Variants of a nanobody against the glycerol operon regulatory protein

The target was the glycerol operon regulatory protein from Eubacteriales.

Target sequence: MENSKPSEKKSSHVQSVERALLLIELLAKEDSEMTLTEIATRLNWPKSTVYGLISTLRDYRYVDQSEETGCYRLGIRFFELGNQIGHSWDIRSIAKPFMQKLNNQLGDMIQLATEDQGEVLYLDKIDSNHLIRIVSEIGRRLPMHCSGLGKSILAYLPAGKVKQIMRQHGMHSFTERTITTLPALLKELEQIRSQGYAVDDQEVMMGLRCVAAPIFDSRGQVKYAVSVSGLCSQMNGERMERVIVLVKETADSISSAMGYRKPQQN

Starting nanobody: EVQLVESGGGLVQAGGSLRLSCAASGFTFSDRAMGWYRQAPGKQRVVVASILFDGSTIYPDSVKGRFTISRDNAKNTVYLQMNSLKPEDTAVYYCAKGLVLPNGRPHWGQGTQVTVSS

All structures and binding effects here were computed rather than measured, so they may be mistaken.

The first design carried N103G in CDR3 and showed a predicted loss of affinity compared with the starting nanobody, which served as the reference until something outranked it. The asparagine had rested against target Y122, S136, R140 and L142, whereas the glycine version could not be placed reliably on the target. Removing the side chain probably took away support for this part of the loop.

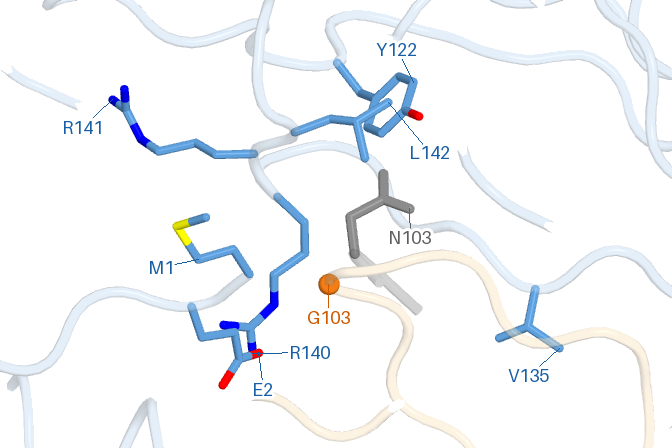
N103G near target Y122, R140 and L142, with the old side chain in gray, the new residue in orange and target residues in blue. Throughout, dashed lines are the polar contacts of just the one model drawn; the description keeps to bonds found in a majority of the models.

V100F, also in CDR3, was predicted to make the nanobody bind worse. The valine had lain against target V135, and with phenylalanine no convincing complex emerged. A compact, beta-branched residue favors an extended backbone, so the ring may have brought too much bulk and less of that preference.

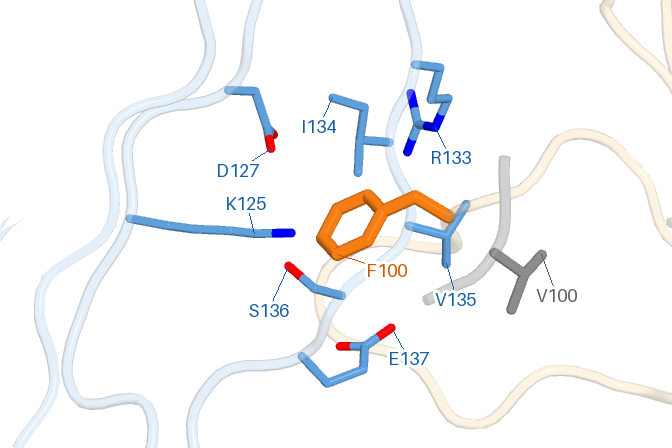
V100F laid onto the earlier design's pose, beside target R133, I134, V135 and S136.

The R105Q variant lost predicted affinity. This CDR3 arginine had formed a salt bridge with target D31 and hydrogen bonds to the backbone of target A28 and K29, while touching target E137 and R140. Glutamine left the binding mode uncertain. The salt bridge and arginine's reach were probably worth more than any relief from the like charge of target R140.

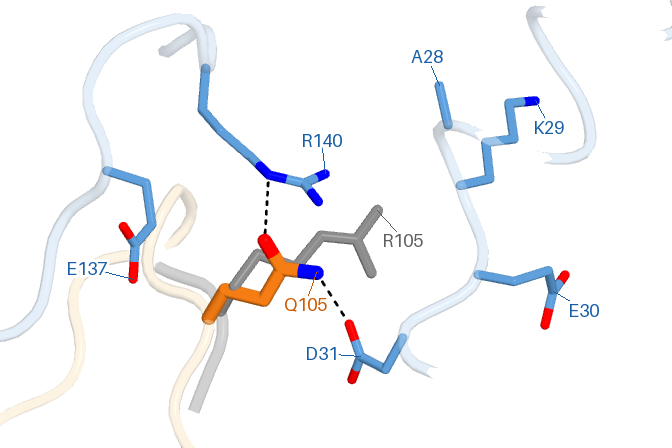
R105Q with target A28, K29, D31, E137 and R140.

For L52E in CDR2, the computed verdict was destabilizing for binding. The leucine had made a hydrophobic contact with target L231, and the glutamate design had no dependable pose. A carboxylate is costly to pull out of water, and a leucine neighbor would offer it little in return.

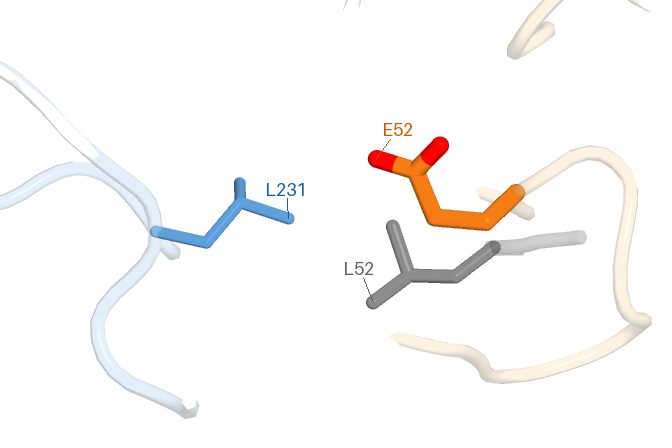
L52E beside target L231.

The A33D swap in CDR1 boosted predicted affinity. Alanine had made no consistent contact, but aspartate formed a hydrogen bond to the backbone of target R133. Although the partner was an arginine, the modelled interaction was with its main chain, suggesting that a short acceptor supplied a useful anchor. This design became the reference.

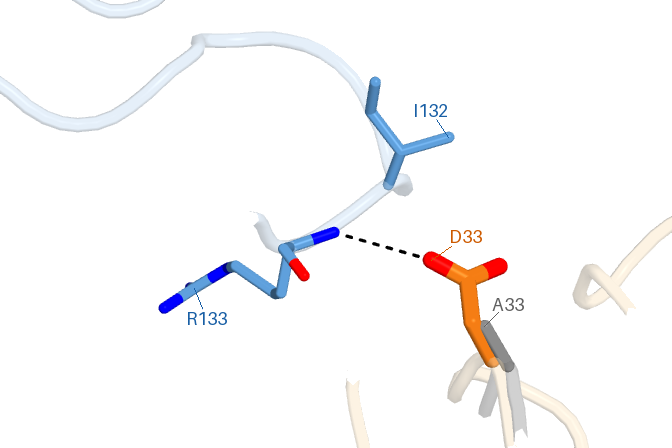
A33D with target I132 and R133.

Compared with that reference, the design adding G104Q in CDR3 showed a gain in predicted affinity. Glycine had only grazed target V135, S136 and R140. Glutamine settled against them and hydrogen-bonded to the backbone of target E137, plausibly filling unused space.

Its neighbors adjusted too. Binder L99 gained contact with target I134 and M205, while binder L101 left target M205 and binder N103 left target Y122 and S136. G104Q was carried forward with A33D.

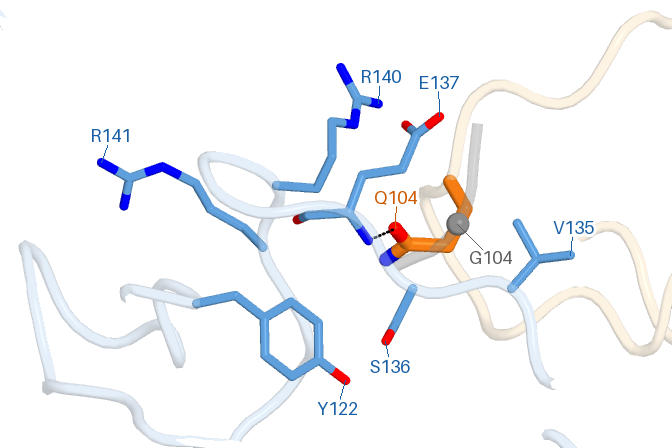
G104Q with the old binder laid onto the new pose, near target V135, S136, E137 and R140.

L99I in CDR3 made the nanobody bind worse in the prediction. Both residues formed main-chain hydrogen bonds with the backbone of target R133 and V135 and touched target I134 and M205, and isoleucine also reached target L208. The contacts therefore did not explain the loss, though branching closer to the backbone may have fitted less comfortably.

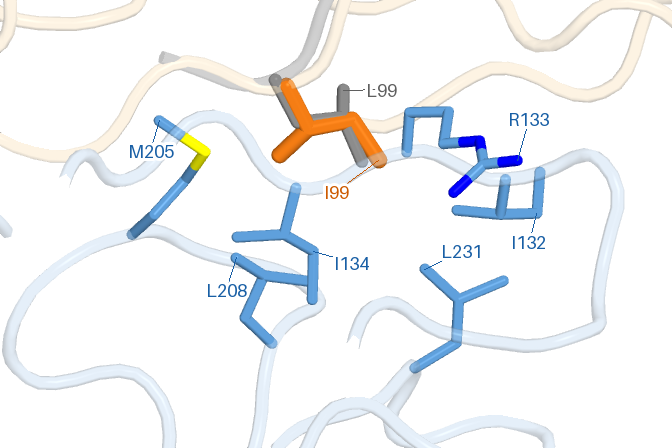
L99I among target R133, I134, M205 and L208.

The H107K variant kept about the same predicted affinity. Neither residue at this CDR3 position engaged the target consistently, which probably explained the tolerance. Binder L52 lost a contact with target I132 at no evident cost. The swap was not carried forward.

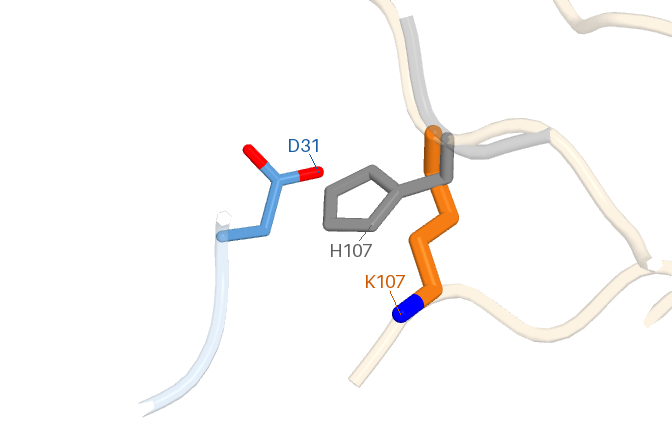
H107K with target D31.

Q104E came out as destabilizing for the modelled complex. Glutamate retained glutamine's contacts with target V135, S136 and R140 and its hydrogen bond to the target E137 backbone. Elsewhere, binder D33 lost its bond to target R133, and binder L52 lost contact with target I132. The missing hydrogen bond may have mattered, as may a new negative charge near target E137, even with target R140 close by.

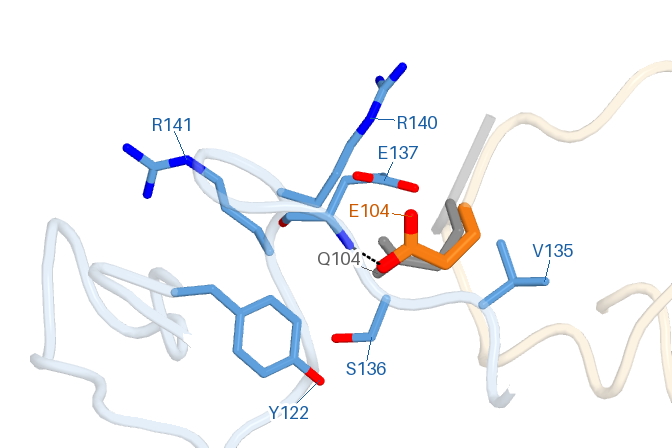
Q104E near target V135, S136, E137 and R140.

The L101F swap in CDR3 compromised predicted affinity. Like leucine, phenylalanine touched target I134 and paired its backbone with that of target V135, and it additionally reached target L142, V204 and L208. More hydrophobic contact did not mean a better design. The ring may have crowded the site, although the contacts alone did not show why it lost.

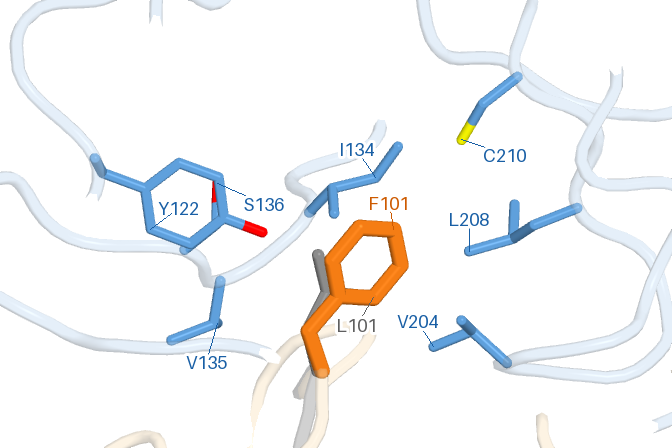
L101F among target I134, V135, V204 and L208.

Against the reference, the design carrying L99Y showed a large predicted loss of affinity. Leucine had combined backbone pairing to target R133 and V135 with side-chain contact to target I134 and M205, while tyrosine gave no trustworthy bound arrangement. Together with L99I, this suggested a site sensitive to shape, where a big ring with a polar tip was especially hard to accommodate.

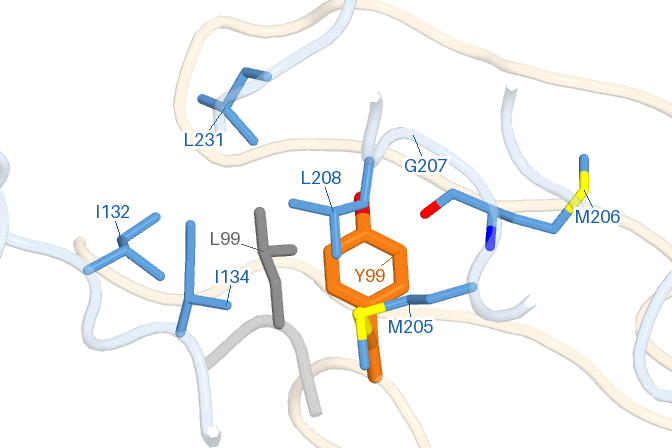
L99Y near target I132, I134, M205 and L208.

L101I was predicted to make the nanobody bind less well. Isoleucine touched target Y122, S136 and V204, giving up leucine's contact with target I134 and its backbone hydrogen bond to target V135. Binder N103 gained a bond to the target R141 backbone, and framework Q44 lost contact with target H172. Beta branching may have nudged the loop out of its backbone pairing.

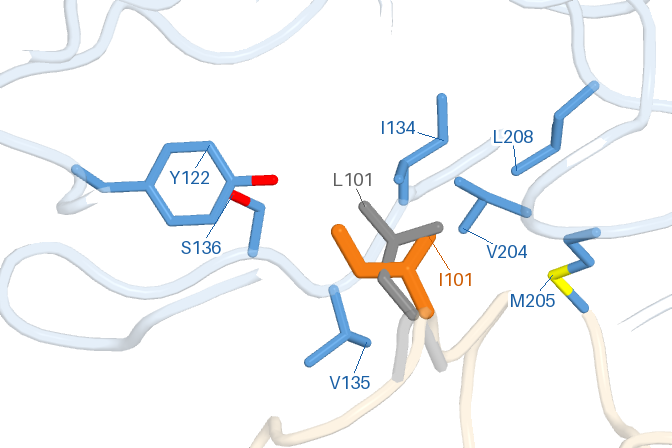
L101I with target Y122, I134, V135, S136 and V204.

The I58T variant lost a great deal of predicted affinity. This CDR2 isoleucine had covered target M206 and G207, and the threonine design found no well-defined position on the target. Threonine keeps the beta branch but is smaller and more polar, so the nonpolar surface was probably what counted.

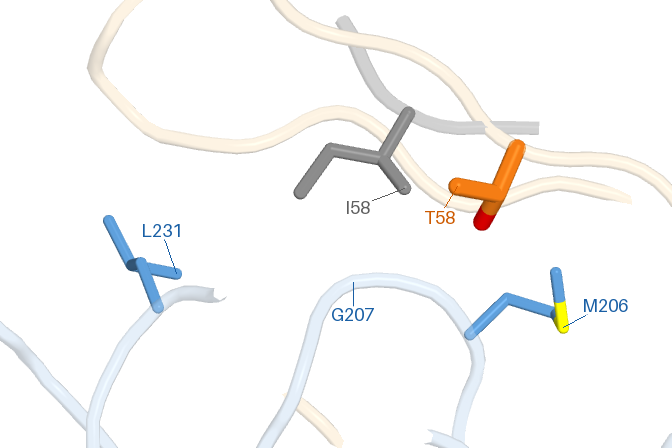
I58T beside target M206, G207 and L231.

For P106G in CDR3, the computed verdict was strongly stabilizing for binding. Proline had only brushed target D31, and glycine was just as lightly engaged with target V135 and E137. The gains appeared elsewhere: binder R105 made a backbone hydrogen bond to target E137, and framework Y37 came against target M205. Replacing the rigid proline with a flexible residue may have let the loop seat its other residues better. P106G joined A33D and G104Q in the reference.

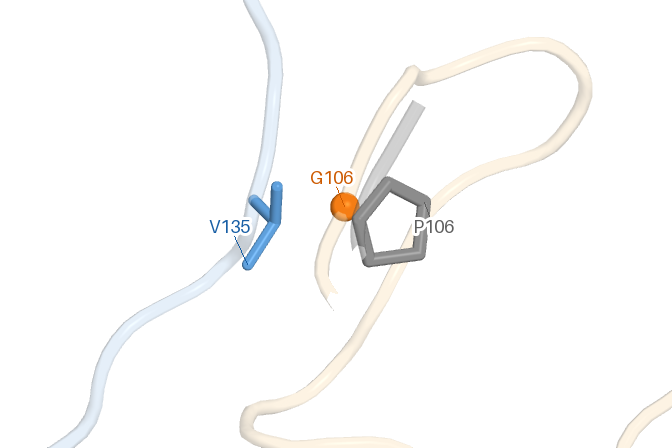
P106G near target V135.

The L52F swap severely compromised predicted affinity. Phenylalanine still touched target L231, as leucine had, but binder D33 lost its hydrogen bond to the target R133 backbone. The larger ring may have disturbed that anchor. With the earlier glutamate result, this suggested that the position needed both nonpolar character and moderate size.

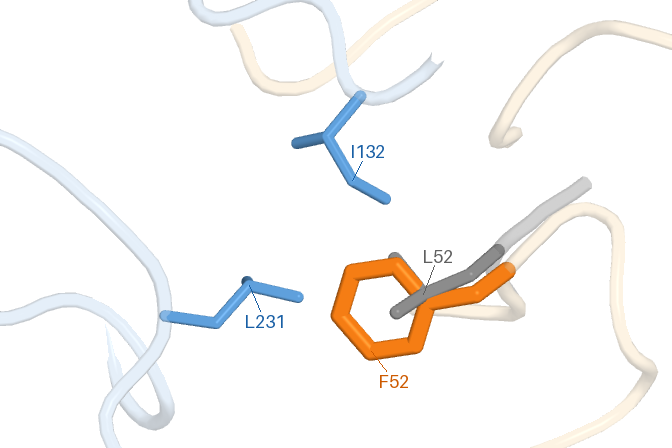
L52F with target I132 and L231.

Compared with the reference that now included P106G, a design carrying L101I again showed a predicted loss of affinity. Isoleucine touched only target V204, and binder L99 lost contact with target M205. The target I134 contact and the backbone bond to target V135 had thus vanished from position 101 in both backgrounds, strengthening the inference that they depended on the shape of its side chain.

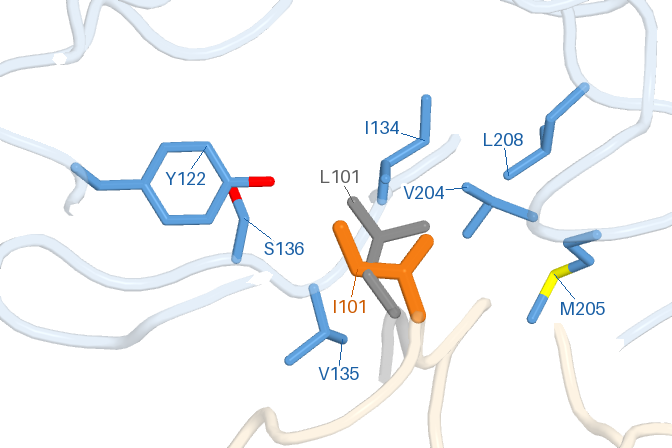
L101I with target I134, V135, V204 and M205.

I58Q was predicted to make the nanobody bind far worse. Glutamine stayed against target G207 but lost target M206, and binder L99 lost target I134. As with threonine, a polar side chain seemed a poor substitute for isoleucine beside the methionine.

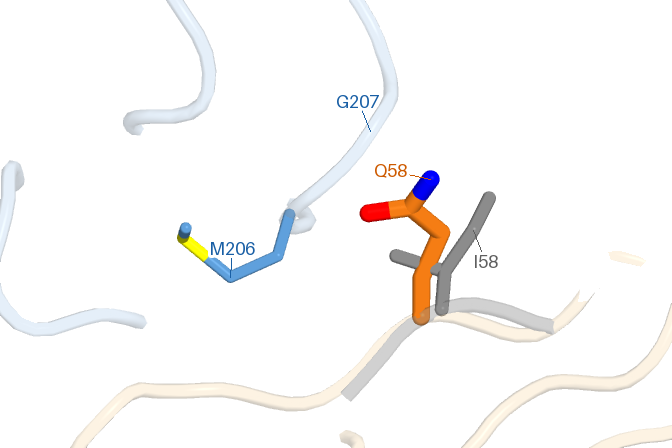
I58Q beside target M206 and G207.

The best design overall was A33D/G104Q/P106G, which ranked far above the start in predicted binding and had a confidently modelled interface.

Final nanobody: EVQLVESGGGLVQAGGSLRLSCAASGFTFSDRDMGWYRQAPGKQRVVVASILFDGSTIYPDSVKGRFTISRDNAKNTVYLQMNSLKPEDTAVYYCAKGLVLPNQRGHWGQGTQVTVSS

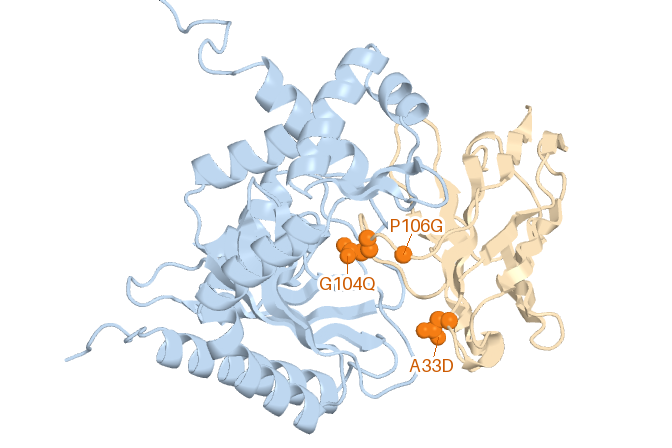
The whole final complex, with the target in pale blue, the binder in pale orange and the side chains that differ from the start as orange spheres.

Taken together, the predictions favored a CDR3 that paired its backbone with target R133 and V135 and set aliphatic side chains against the nearby hydrophobic surface. That meant leucine at binder positions 99 and 101 and valine at 100. In CDR2, they favored L52 against target L231 and I58 against target M206 and G207. Binder F53 and P102 and framework Y37, Q44, V46, D61 and S62 also made contact, but were never varied.

Among polar residues, the predictions favored binder D33 and a neutral Q104, both bonding to target backbone, and R105 for its salt bridge to target D31. Asparagine beat glycine at binder position 103, though that was tested only in the starting background. Glycine was much preferred to proline at 106, and 107 tolerated either histidine or lysine. The changes to avoid in the binder, by these predictions, were aromatic rings at 52 and 99 through 101, isoleucine at 99 or 101, polar side chains at 52 or 58, and a negative charge at 104.